Substitutions in a minibinder against an Rha family transcriptional regulator

Target, an Rha family transcriptional regulator from Aquitalea sp. USM4: MEPIDKAISLAGNPTRLAKLVGLSQPTVRAWKLREKRIEADNVLKVSAALGYQVTPHELRPDIYPFETDAIPHEFREVLKEGK

Starting 64-residue binder: MKFSSEEKAEINQIAIEMADKYGVLDAIFLAKLFLKAVKSSDSVKEAEKLIEKLVKERAKELNQ

Co-folded model of the target and the binder:
């Protein structure tokens, strides 16, 4: 599953993701259709709103080359697998 | 308390749906809500109860 598809699925649908991050639905639809890449500022907003379950690295590895880039310390602890 | 990846995804979806239902869907609030629910709960059911409480409190705060 592509990272942007995972983000939309976590939000529920493209409309809810757009509402969640304060963007238009056509903007999110453009990401879903691979017509535009999600912008750096929107990467951080989307990732944070989803509890970093889709990371900035996953969304834009060219901007955030390391797996934990832009993930706050407190979120890194809660992202550890429980088993 | 540590949750599996599936449980964290479920908690996040509950938080998003609940916040949307009460008209408080916001990226900053959601980040804080998710973090609080995961850190303070021992089960998904407990997390859901905490989420509902915090979402209702947020909605009342903004309705002033």
């Amino acid at each position: 599953m592509e990272p942007i598809d995972k983000a939309i699925s976590l939000a529920g649908n493209p409309t809810r993701l757009a509402k969640l991050v304060g963007l238009s639905q056509p903007t999110v639809r453009a990401w879903k259709l691979r017509e535009k890449r999600i912008e750096a500022d929107n990467v951080l907003k989307v990732s944070a709103a989803l509890g970093y379950q889709v990371t900035p690295h996953e969304l834009r590895p060219d901007i955030y080359p390391f797996e934990t880039d832009a993930i706050p310390h407190e979120f890194r602890e809660v992202l550890k697998e429980g088993k | 308390m540590k949750f599996s990846s599936e449980e964290k995804a479920e908690i996040n979806q509950i938080a998003i749906e609940m916040a949307d239902k009460y008209g408080v869907l916001d990226a900053i609030f959601l980040a804080k809500l998710f973090l609080k629910a995961v850190k303070s709960s021992d089960s998904v059911k407990e997390a859901e109860k905490l989420i509902e409480k915090l979402v209702k409190e947020r909605a009342k705060e903004l309705n002033q």

The site is mostly helical. Binder helix 1 runs past target L10, A11, L50 and the basic R16 and K19. Helix 2 lies against target L20, F75 and V78, and the binder's N-terminus meets the target's tail around E81. All structures and binding outcomes here are computed by a model, not measured. Substitutions are always in the binder, and each variant is compared with the template, the best design so far.

1. What does D20E/L35M/K39A do to the starting design? Result: The variant is a far poorer predicted binder. In the template, D20 forms salt bridges with target R16 and K19, L35 rests on target E74, F75 and V78, and K39 also covers V78. Both helices thus have contacts altered at once, but the variant cannot be placed reliably, so the cause is unresolved.

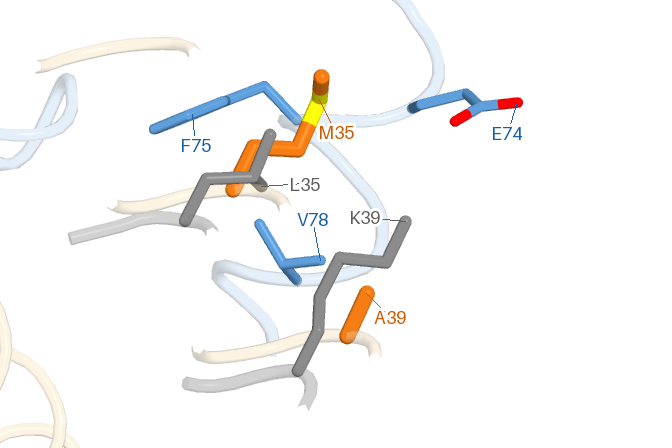
L35M and K39A beside target E74, F75 and V78, with old side chains gray, new ones orange and target residues blue. The close-ups each come from a single predicted structure, whose polar contacts are dashed; the text follows the consensus of the predictions, so the two can differ.

2. What follows from M1S, at the N-terminus? Result: It is predicted to stabilize the complex and enters the template. M1 has no lasting contact, whereas the backbone of S1 hydrogen-bonds to target E81, while binder S5 loses its bonds to that residue. A small polar residue may suit the charged tail, though this exchange alone hardly explains the gain.

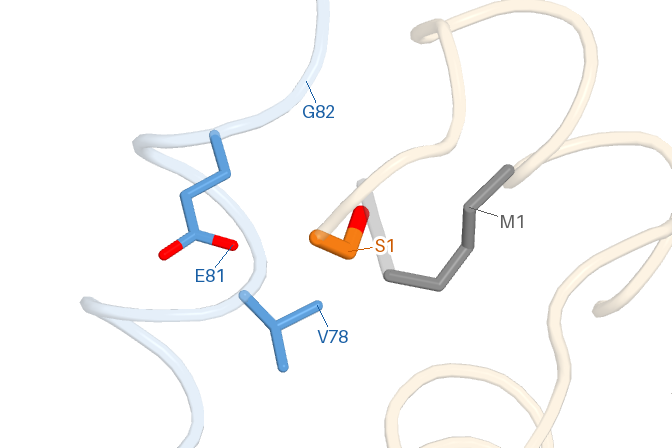
M1S near target V78, E81 and G82, with the old binder overlaid on the new pose.

3. How does S1M/L30I/A31G fare? Result: This is a poorer predicted binder. Restoring methionine removes the bond from position 1 to target E81 and, given variant 2, probably contributes. In helix 2, I30 still meets target L20, and G31, like alanine, only grazes target A48, A49 and F75. Glycine may also loosen the helix.

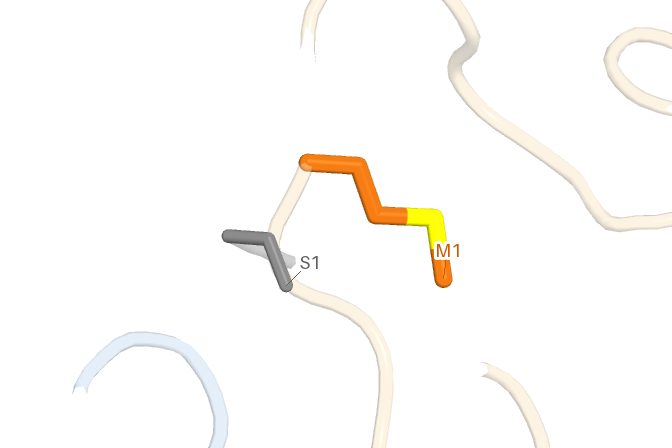
S1M, with the old binder overlaid on the new pose and no target residue close enough to draw.

4. What is the effect of N12M, in helix 1? Result: The variant is a better predicted binder and becomes the template. N12 touches target L50 and hydrogen-bonds to target Q53; M12 gives up that bond and packs against both L10 and L50. A flexible nonpolar chain probably suits these two leucines better than an amide does. Binder S5 also recovers its bonds to target E81.

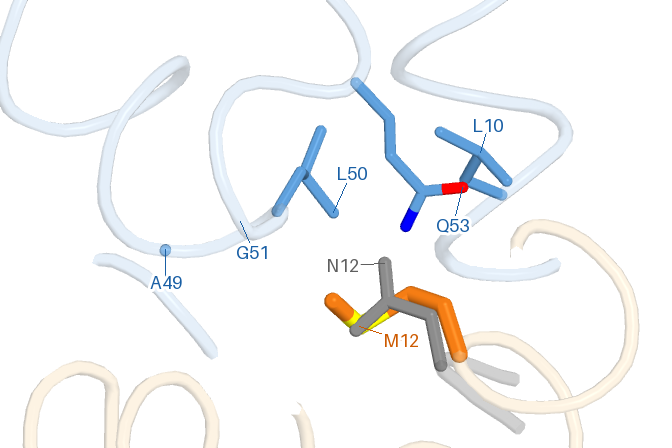
N12M among target L10, A49, L50, G51 and Q53.

5. What happens with L25F, in the loop between the helices? Result: It is predicted to destabilize the complex. F25 keeps leucine's contacts with target K19 and L20 and adds R16, but binder A27 and L30 lose their interactions with target L20. The ring may shift the start of helix 2 while offering nothing polar to the basic residues nearby.

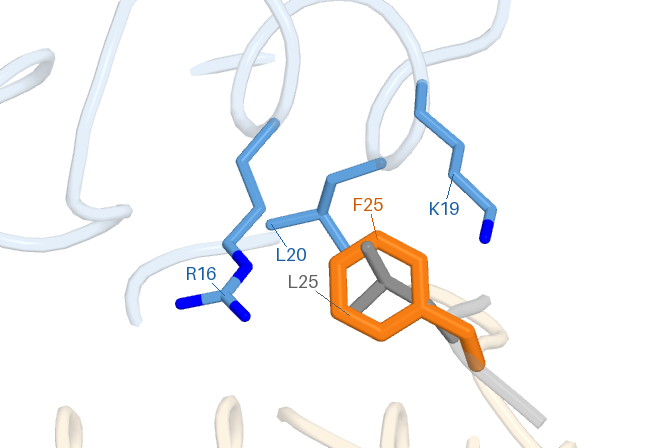
L25F next to target R16, K19 and L20.

6. What comes of D26A/L30M/A31I? Result: A poorer predicted binder emerges. Loop position 26 only brushes target L20 with either side chain, and M30 meets L20 as leucine does. I31 presses on target A48 and F75, which alanine scarcely reaches. Crowding there is plausible, as is a cost of losing the aspartate just before helix 2, but neither is tested alone.

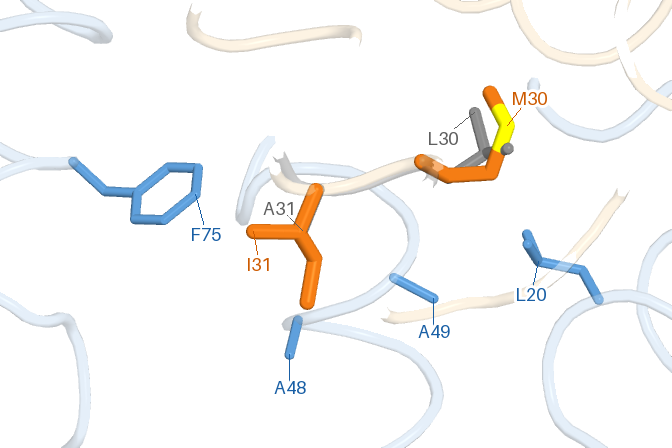
A31I and L30M against target L20, A48, A49 and F75.

7. How does the complex respond to S1E/K2Y/S5R? Result: The three are predicted to destabilize it greatly. In this template, S1 packs on target V78 and hydrogen-bonds to the backbone of V78, K80 and G82; E1 keeps none of this. Y2 reaches target E77, K80 and E81, where lysine makes little contact. R5 trades serine's bonds to target E81 for a salt bridge with target E58, close to the like charge of target K6. The new contacts apparently fail to replace the old ones.

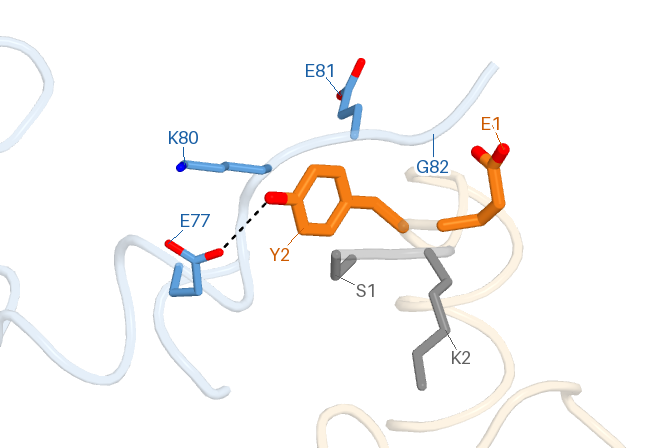
S1E and K2Y near target E77, K80, E81 and G82, with the old binder overlaid on the new pose.

8. What does L25Y do in the connecting loop? Result: Predicted binding is about unchanged, and the template stays. Y25 retains the packing on target K19 and L20 and adds a hydrogen bond to K19. Since tyrosine is tolerated and phenylalanine is not, ring size alone cannot explain variant 5; the hydroxyl may offset the ring's cost.

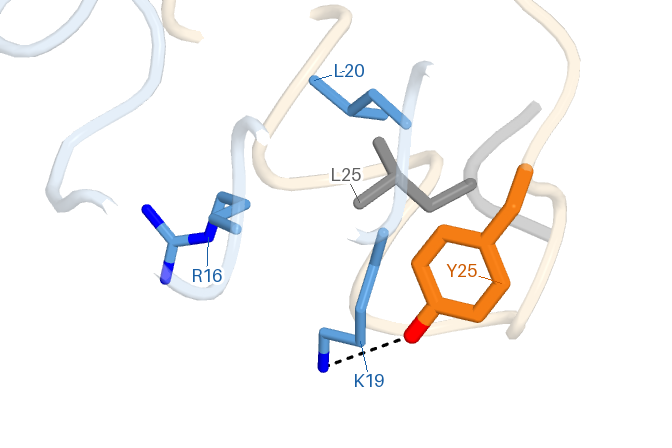
L25Y next to target R16, K19 and L20.

9. What is the effect of I28Y, in helix 2? Result: The variant is neither a better nor a poorer predicted binder. Neither side chain keeps contact with the target, which probably explains the indifference.

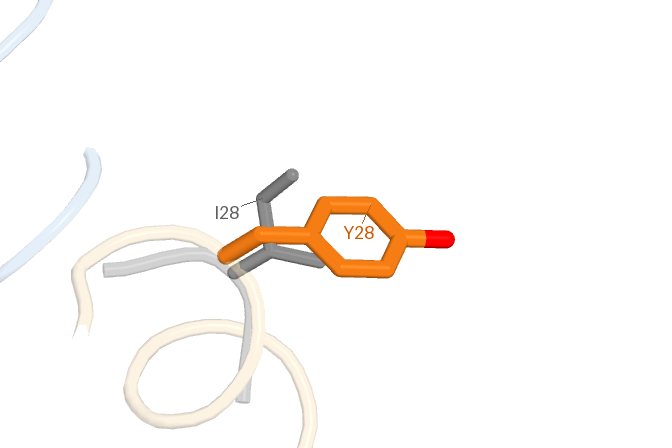
I28Y, with no target residue close enough to draw.

10. How does S1Q/L30M/K32A fare? Result: Predicted stability holds roughly level. Q1 replaces serine's hydrogen bonds with one to the backbone of target E77 and packs on target V78 and K80. M30 still covers target L20, and position 32 stays out of the interface. This hints that L30M is not the main problem in variant 6.

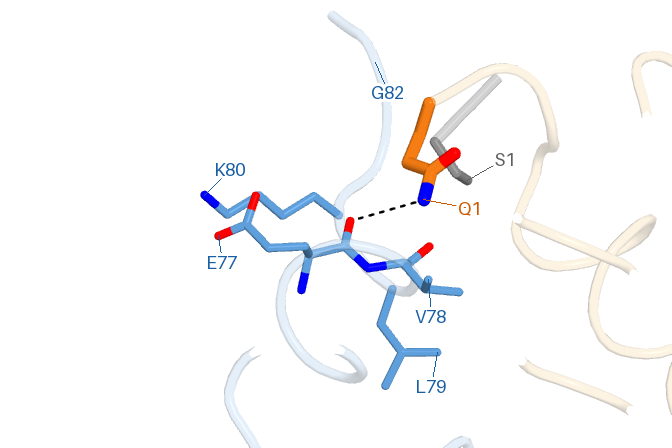
S1Q beside target E77, V78, L79, K80 and G82.

11. What follows from Q13F, in helix 1? Result: This single substitution gives a far poorer predicted binder. Q13 hydrogen-bonds to the backbone of target S9 and lies against target L10. Phenylalanine cannot make that bond and may be too bulky here, but the model finds no dependable pose to confirm a clash.

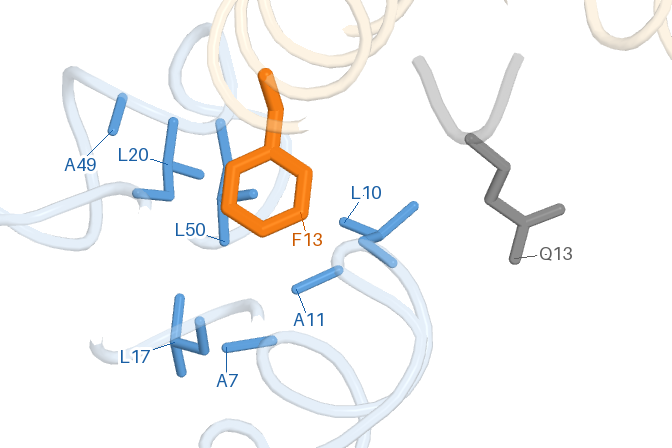
Q13F laid onto the template's pose, among target A7, L10, A11, L17, L20, A49 and L50.

12. What happens with K2I/D26N/A27L? Result: The set is predicted to destabilize the complex. Positions 2 and 26 remain at the fringe, near target G82 and L20 respectively. L27 keeps alanine's backbone hydrogen bond with target L20 and adds packing on target K45 and A49, so the contacts do not explain the decline. Variant 6 also removes binder D26, which could help cap helix 2.

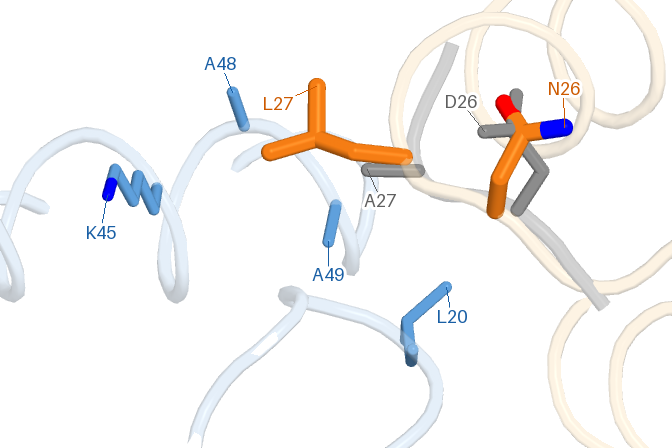
A27L and D26N near target L20, K45, A48 and A49.

13. What does A27P do at the start of helix 2? Result: It makes little difference to predicted binding. The backbone hydrogen bond with target L20 disappears, and P27 rests on target A49 instead. Proline often fits a helix's first turn, and its packing may compensate for the bond.

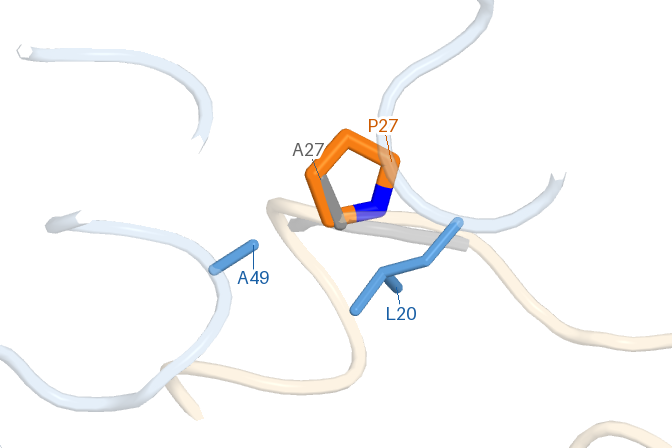
A27P near target L20 and A49.

14. What comes of I16T/L25Y/A27P? Result: Together they are predicted to stabilize the complex, and all three enter the template. In helix 1, I16 packs on target A11, R16 and L20; T16 keeps A11 and L20 and hydrogen-bonds to the backbone of target L10 and A11. Y25 covers target K19 and L20 as leucine does, and P27 exchanges the backbone bond with L20 for packing on target V21, K45 and A49. Since L25Y and A27P are each neutral alone, the threonine hydroxyl is a likely contributor, though the gain may need the combination.

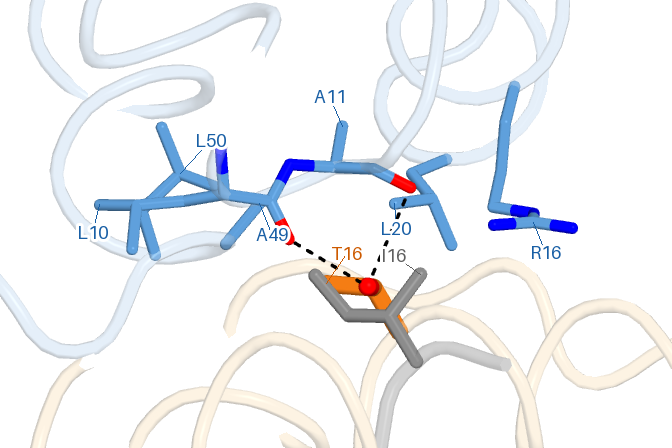
I16T among target L10, A11, R16, L20, A49 and L50.

15. How does the complex respond to Q13L? Result: Its predicted stability stays about the same. L13 loses glutamine's bond to target S9 and only skims the target from S9 to G12 and at R16. That bond therefore seems dispensable, pointing to the ring's size or shape as the trouble in variant 11.

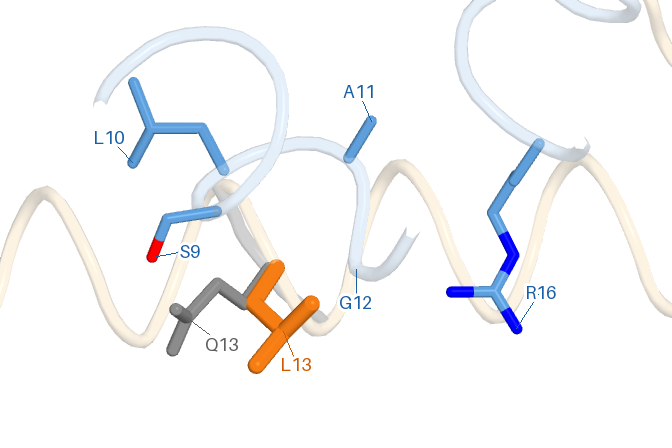
Q13L beside target S9, L10, A11, G12 and R16.

16. What is the effect of K8L, in helix 1? Result: The variant is a comparable predicted binder, and the template stays. K8 hydrogen-bonds to the backbone of target V78, L79 and K80. L8 loses those bonds, keeps its backbone bond to target Q53 and packs on L79, while binder F34 gains contact with target F75 and L79. Nonpolar packing may make up for the polar loss.

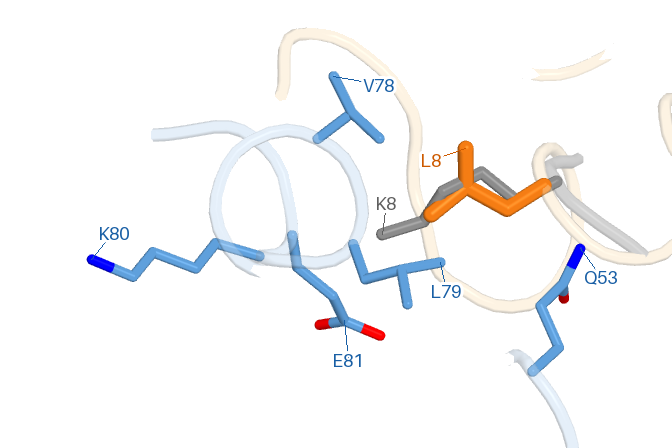
K8L near target Q53, V78, L79, K80 and E81.

The best design is variant 14, carrying M1S/N12M/I16T/L25Y/A27P. It is a far better predicted binder than the start, with a confidently modelled interface.

Final sequence: SKFSSEEKAEIMQIATEMADKYGVYDPIFLAKLFLKAVKSSDSVKEAEKLIEKLVKERAKELNQ

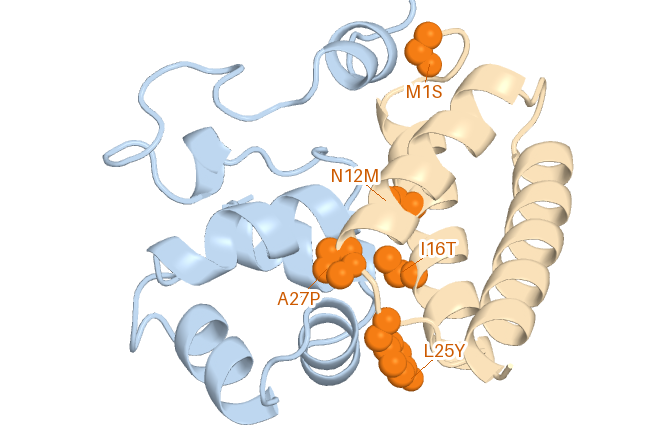
The final complex, with the target pale blue, the binder pale orange and side chains that differ from the start as orange spheres.

The predictions favor a binder that covers the target's nonpolar patches and meets its exposed backbone with polar groups. The clearest preferences are serine over methionine at binder position 1 and methionine over asparagine at 12, against target L10 and L50. Threonine at 16, bonding to the backbone of target L10 and A11, is favored in company with Y25 and P27. Binder D20 supplies an acid for target R16 and K19, L30 covers target L20, and F34, L35, V38 and K39 gather around target V78, although none of these is tested alone. Position 8 accepts lysine or leucine, 13 glutamine or leucine, and 25 leucine or tyrosine.

The predictions disfavor phenylalanine at binder positions 13 and 25. More tentatively, because the evidence comes from combined substitutions, they argue for keeping A31 and D26, and against reworking the N-terminus with charged and bulky residues or altering D20, L35 and K39 together.